Biochemist: The target is a response regulator from Azospirillum, or possibly one domain of it, and the design is an 85-residue minibinder.

Target sequence: MPIHVLLAEDEALVAMAVEDLLTDAGYRVTVARNGLEALDAFSRDPADLLVTDVRMPGLDGLGLTERLREMRPSLPVVVMTGHMLTSMVVVTPSAAKTTIFMKPVPSVQLLEAVEASLPREGDGALAAVEESAGHGRSEADTRH

Starting binder: MSKALRIAARYDELYLRAIPEMPNYKEAQKEFVKNIMKLRKKVSLKEFLEYVRLQMELAKQLENEATKELLKMIEEIYEKYKKEQ

The two are predicted to dock like this:
């Protein structure tokens, strides 16, 4: 199953370019033109990652992030800001990964951020299992 | 030039046009150069030089101080790697 990316971007030409970039990289992409459309799309077909602009009419990208993380607390998000330094973007604290770029975001940097936001084989989950196995696995040896 | 590189180049064209409007366009120039250098590791030298040439052509057309400075940085990259071809 291809990884599903939800793209919230209100500028049509930008949305098409990002969609093309991500689709060619092997992602399945759903495009939403504003935060409310993105919420509706996610409810129908949940995504594995959100890419969102900050400034959008109606529900903005930070509000969108908060709403989606109520449904999926672990949702990784890539946020793009056009007018503010990245240090000025305030995202509700979360254990989920948030990456913040100042626009423009060049192609390779965007692709790397999306890839880095997704779980990798051998990361996190295997480390947690190995730590647990260090104590629990000795008890499992009684099956021998 | 591969399809993936043509898509990336078209995408980067949109973002190159946006640099002059950024509050901190000098940092945007540096990030774009980093993007180009990352691309060098991902594609053949021939494809890299073609990508860089397309970005130079656009930067010339934009006729803006921020893109003129960036153009000089990109031209240095182009000339450096053209000698390796």
């Amino acid at each position: 199953m291809p990884i599903h990316v939800l793209l919230a971007e209100d500028e049509a030409l930008v949305a098409m370019a990002v969609e093309d970039l991500l689709t060619d990289a092997g992602y399945r992409v759903t495009v939403a033109r504003n935060g409310l459309e993105a919420l509706d799309a996610f409810s129908r077909d949940p995504a594995d990652l959100l890419v969102t602009d900050v400034r959008m009419p109606g529900l903005d990208g930070l509000g969108l992030t908060e709403r989606l993380r109520e449904m999926r607390p672990s949702l990784p998000v890539v946020v793009m800001t056009g007018h503010m330094l990245t240090s000025m973007v305030v995202v509700t604290p979360s254990a989920a990964k948030t990456t913040i770029f100042m626009k423009p975001v060049p192609s390779v940097q965007l692709l790397e951020a999306v890839e880095a936001s997704l779980p990798r084989e051998g990361d996190g989950a295997l480390a947690a299992v190995e730590e647990s196995a260090g104590h629990g696995r000795s008890e499992a040896d009684t099956r021998h | 030039m591969s399809k993936a590189l043509r898509i990336a180049a078209r995408y980067d064209e949109l973002y190159l046009r946006a640099i002059p409007e950024m509050p901190n366009y000098k940092e945007a120039q540096k990030e774009f150069v980093k993007n180009i250098m990352k691309l060098r590791k991902k594609v053949s030298l021939k494809e890299f030089l073609e990508y860089v040439r397309l970005q130079m052509e656009l930067a010339k057309q934009l006729e803006n101080e921020a893109t003129k400075e960036l153009l000089k940085m990109i031209e240095e990259i182009y000339e450096k790697y053209k000698k390796e071809q």

Where is the site?

Structural biologist: It spans the target's helical face from Leu13 to Asp24 and a strand, loop and helix running from Met102 to Glu112. The structures are computed, so every effect on binding is a prediction, not a measurement. Each round modifies the template, the best design so far.

Biochemist: What does Y11R+N35H do?

Structural biologist: The binder's Tyr11 lies against the target's Ala17, Val18, Leu21, Pro106, Ser107 and Leu110, and hydrogen-bonds to the Val105 backbone. Binder Asn35 touches target Pro106 and bonds to the Val108 and Gln109 backbone. The variant ranks far worse, with no reliable placement. Arginine's charge probably suits that largely nonpolar patch poorly, though either substitution could be responsible.

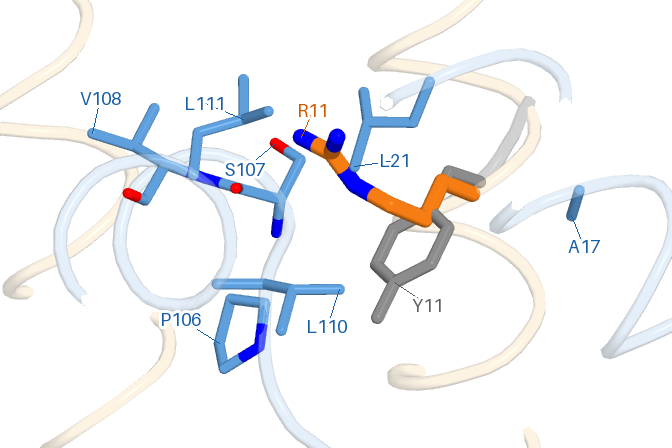
Y11R, with the old side chain gray, the new orange, and target residues including Leu21 and Pro106 blue. In every panel, a dashed line is a polar contact in that particular model; the text counts only contacts that most of the models share.

Biochemist: And A4R+K42F?

Structural biologist: Binder Ala4 grazes target Asp24, while binder Lys42 touches target Val108 and forms a salt bridge with Glu112. The pair is expected to reduce affinity. Arg4 gains a salt bridge to Asp24, but Phe42 only brushes target Ala127, suggesting that the new bridge cannot repay the lysine's lost contacts.

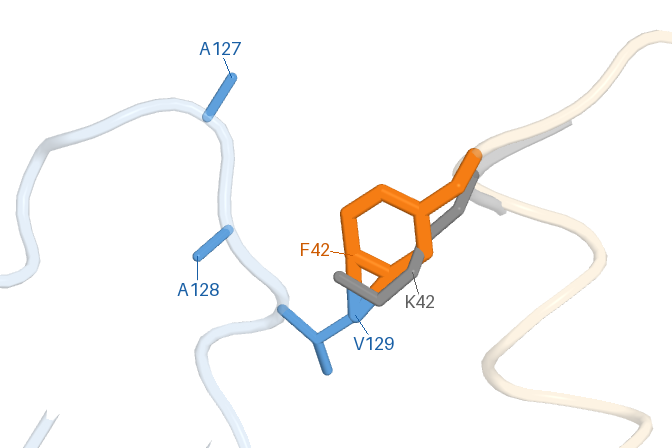
K42F beside target Ala127, Ala128 and Val129.

Biochemist: What about Y11F+Y15F?

Structural biologist: Both binder tyrosines lose their hydroxyls: Tyr11, bonded to target Val105, and Tyr15, resting on target Pro104 and Val105. This is computed to be unfavorable. Phe11 keeps most of the packing but loses the hydrogen bond and target Leu110, while Phe15 adds target Pro106. The missing bond is a plausible cause.

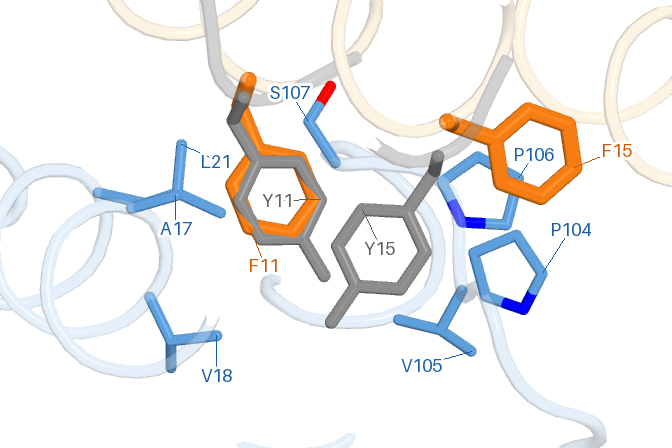
Y11F+Y15F with target Ala17, Leu21 and Pro104 through Ser107.

Biochemist: How does Y15F+M22Y fare?

Structural biologist: Tyr15 sits on the target's loop, and Met22, in a binder loop, covers target Met102, Lys103 and Pro104. The change is predicted to be tolerated, ranking about level, and the template stays. Phe15 adds Pro106, Tyr22 trades Met102 for target Gly82, and binder Asn35 loses its Gln109 bond. The hydroxyl at 15 seems dispensable here.

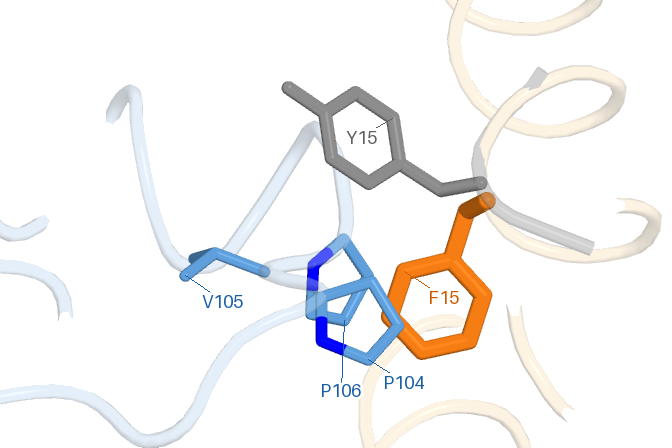
Y15F with target Pro104, Val105 and Pro106.

Biochemist: What happens with D12H+L39F?

Structural biologist: Binder Asp12 hydrogen-bonds to both backbone and side chain of target Ser107, and binder Leu39 meets target Val108. The result is far inferior by the score, and its pose is uncertain. Histidine may disrupt the paired bonds, or phenylalanine may crowd the valine.

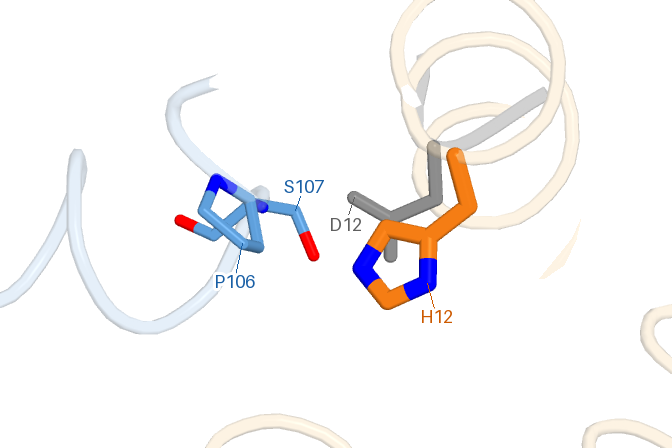
D12H near target Pro106 and Ser107.

Biochemist: And I19L+M22P?

Structural biologist: Binder Ile19 skims target Pro104, beside the stretch that Met22 covers. These substitutions are predicted to be severely damaging. Leu19 still skims Pro104, but Pro22 retains only target Met102. Proline's short ring and restricted backbone may compromise the binder's loop, although its effect is not isolated.

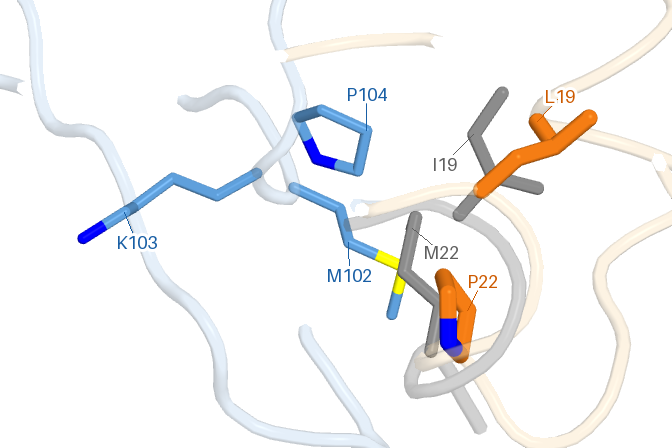
I19L+M22P with target Met102, Lys103 and Pro104.

Biochemist: What does A8I+K38L do?

Structural biologist: Binder Ala8 lightly touches target Leu21 and Ser107; binder Lys38 lies on target Val108 and forms a salt bridge with Glu112. The pair is expected to enhance affinity, and it becomes the template. Ile8 remains marginal, and Leu38 keeps Val108 without the bridge. Binder Glu31 and Asn35 each lose a bond to target Gln109. Leucine may suit the nonpolar valine better, but the contacts alone do not explain the gain.

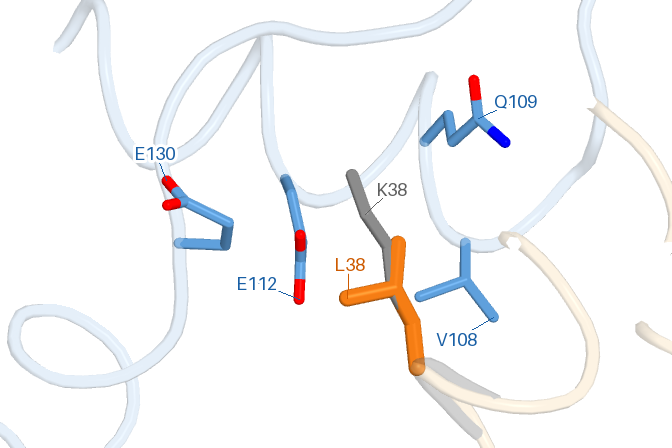
K38L with target Val108, Gln109 and Glu112.

Biochemist: How about D12L+L38M?

Structural biologist: Asp12 still holds target Ser107, and Leu38 rests on target Val108. This round ranks far worse, yielding no dependable complex. Leucine's side chain cannot accept hydrogen bonds, so I suspect position 12, without clearing the methionine.

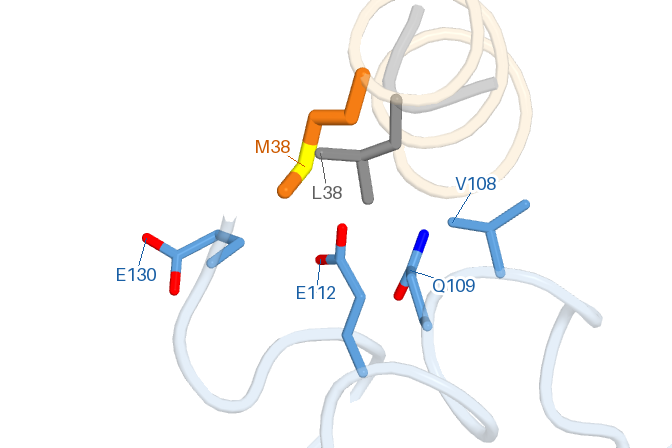
L38M near target Val108, Gln109 and Glu112.

Biochemist: And Y11L+D12W?

Structural biologist: These neighbors on the binder's first helix bond to target Val105 and Ser107, respectively. Replacing them is computed to be highly unfavorable, and the new contacts cannot be trusted. Both sets of bonds probably disappear, and tryptophan may be too bulky.

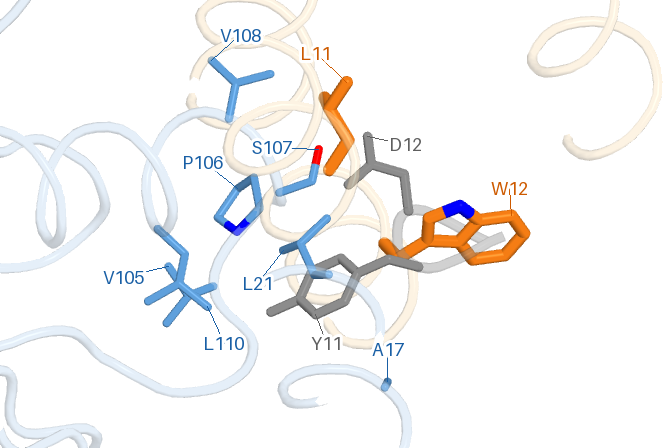
Y11L+D12W near target Leu21, Val105 and Ser107.

Biochemist: What comes of Y15F+K42Y?

Structural biologist: Tyr15 now spans target Pro104 through Pro106, and Lys42 pairs with target Glu112. The combination is expected to reduce affinity sharply, with no clear binding arrangement. Since Phe15 appears in a tolerated pair, losing the positive charge at 42 is the likelier cause.

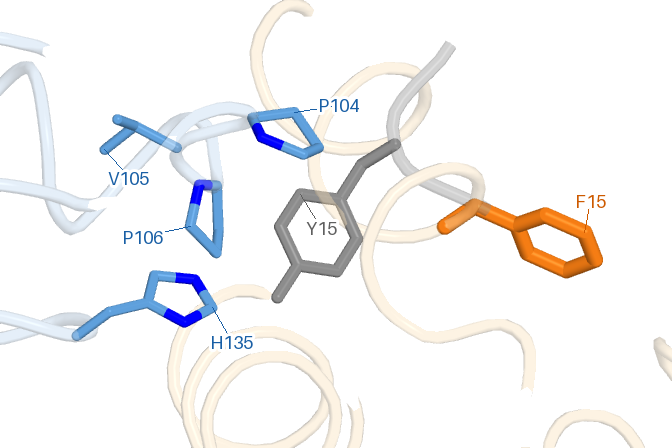
Y15F near target Pro104, Val105 and Pro106.

Biochemist: And Y11L+K42Y?

Structural biologist: Tyr11 fills the patch around target Leu21 and Pro106, while Lys42 reaches target Val108 and Glu112. By the score, this variant is far inferior, and it has no convincing pose. It plausibly weakens an anchor on each of two binder helices.

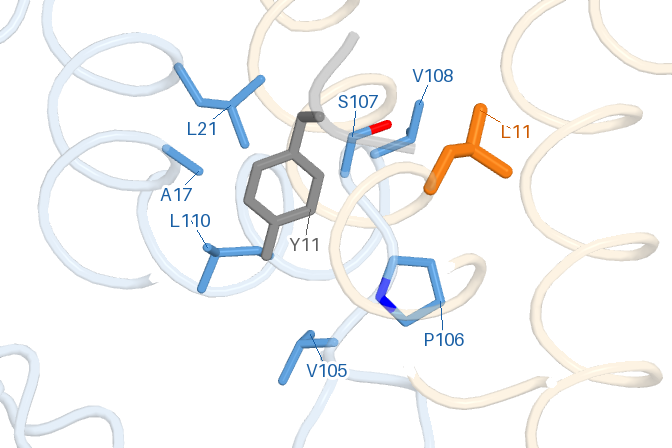
Y11L near target Ala17, Leu21 and Pro106.

Biochemist: What about K3E+Y11M?

Structural biologist: Binder Lys3 only grazes target Asp24, whereas Tyr11 links both segments of the site. The pair is predicted to be very damaging, leaving the placement unresolved. Methionine is hydrophobic but lacks the ring and hydroxyl, which probably matters; Glu3 might also repel Asp24.

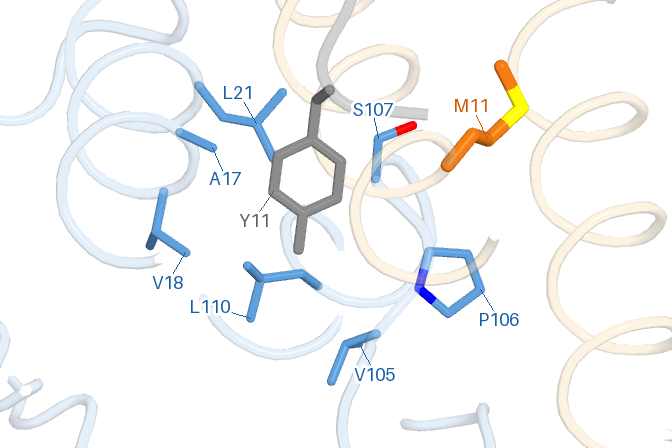
Y11M near target Val18, Leu21 and Val105.

Biochemist: How does E27K+E31D fare?

Structural biologist: On the binder's second helix, Glu27 brushes target His135, and Glu31 bonds through its backbone to target Gln109. The variant ranks about the same, so the template is unchanged. The pose shifts and Lys27 finds no lasting partner, but Asp31 keeps the backbone bond, which presumably needs no particular side chain.

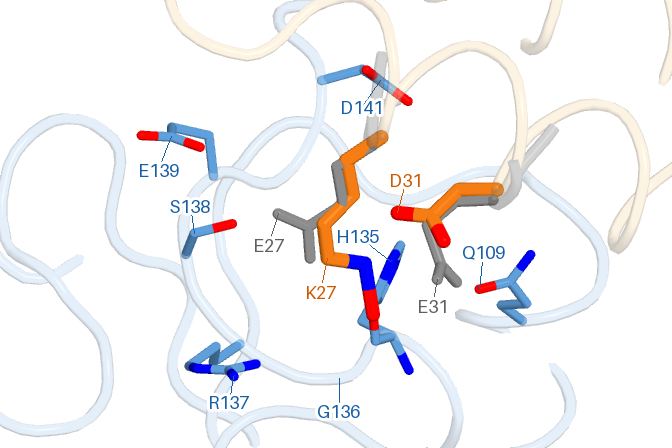
E27K+E31D with target Gln109, His135 and Arg137.

Biochemist: And A28L+E31A?

Structural biologist: Binder Ala28 has no consistent target contact, and Glu31 has that backbone bond. This pair is predicted to be advantageous and is carried into the template. Leu28 reaches target Pro104, which binder Met22 releases, and Ala31 preserves the bond to Gln109. Nonpolar packing against proline may help, as may alanine's preference for helices; the round does not separate them.

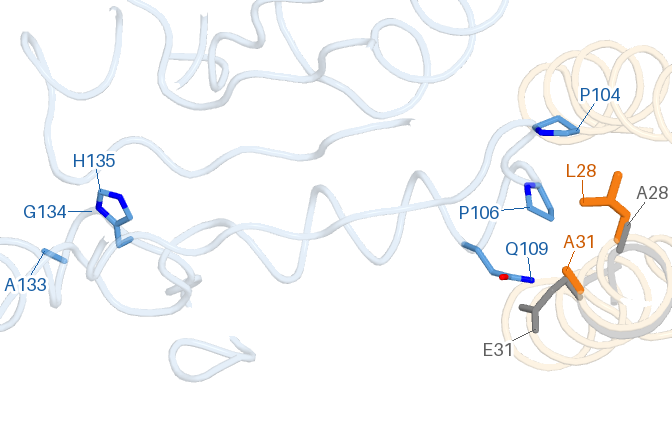
A28L+E31A with target Pro104, Pro106 and Gln109.

Biochemist: What does Y11H+Y15F do?

Structural biologist: Tyr11 occupies its nonpolar patch and bonds to target Val105, while Tyr15 lines the target's loop. The variant ranks far worse. Phe15 keeps the same partners. His11 retains the bond and touches target Leu21 and Ser107, but loses Ala17, Val18 and Pro106. Apparently the bond is not enough without the larger ring's packing.

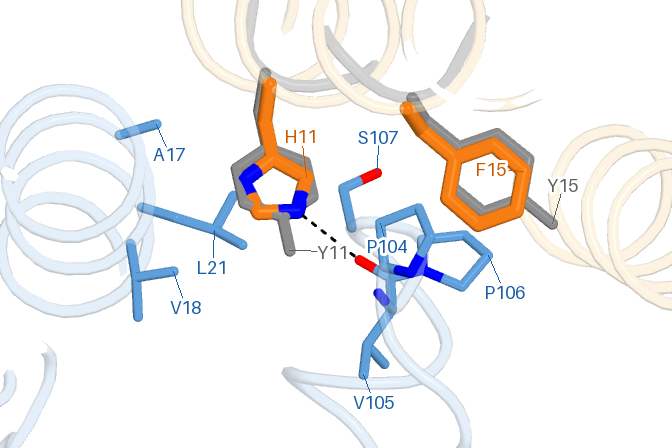
Y11H+Y15F with target Ala17, Val18, Leu21 and Pro104 through Ser107.

Biochemist: And D12S+N35Y?

Structural biologist: Asp12 bonds to target Ser107, and Asn35 nestles against target Pro106 and Val108, bonding to the latter's backbone. The change is computed to be strongly unfavorable, with no trustworthy geometry. Serine may be too short to replace aspartate, and tyrosine too large for asparagine's space.

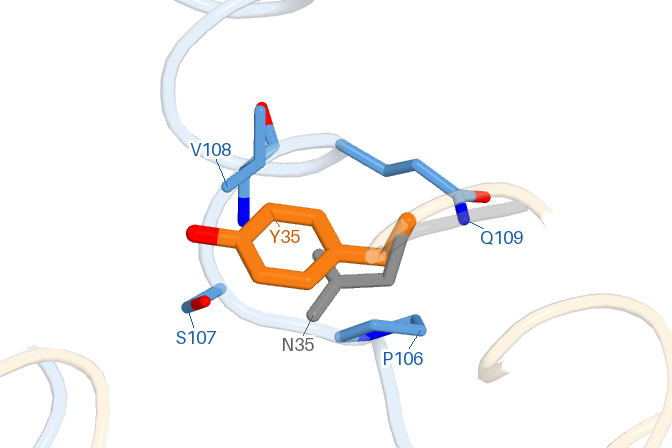
N35Y near target Pro106, Val108 and Gln109.

Biochemist: Which design is best overall?

Structural biologist: The one carrying A8I+A28L+E31A+K38L, which ranks better than the start and has a confidently predicted interface.

Its sequence: MSKALRIIARYDELYLRAIPEMPNYKELQKAFVKNIMLLRKKVSLKEFLEYVRLQMELAKQLENEATKELLKMIEEIYEKYKKEQ

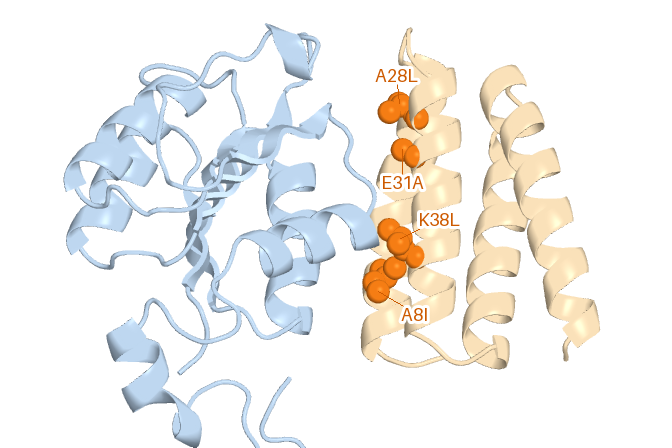
The whole complex, with the target pale blue, the binder pale orange and the substituted side chains as orange spheres.

Biochemist: So what does this target want from a binder?

Structural biologist: The predictions favor nonpolar packing around hydrogen bonds to the target's backbone. On the binder's first helix, that means Ile7 against target Leu21, tyrosine at 11 for both ring and hydroxyl, aspartate at 12 for target Ser107, and an aromatic ring at 15. On the second, they favor leucine at 28 against target Pro104, a compact hydrogen-bonding asparagine at 35, leucines at 38 and 39 around target Val108, and lysine at 42 opposite target Glu112. Binder position 31 works through its backbone and can be small.

Because the substitutions come in pairs, these individual preferences are inferences. Still, the predictions argue against replacing the binder's Tyr11, Asp12 or Lys42, putting rings at 35 or 39, or placing proline at 22.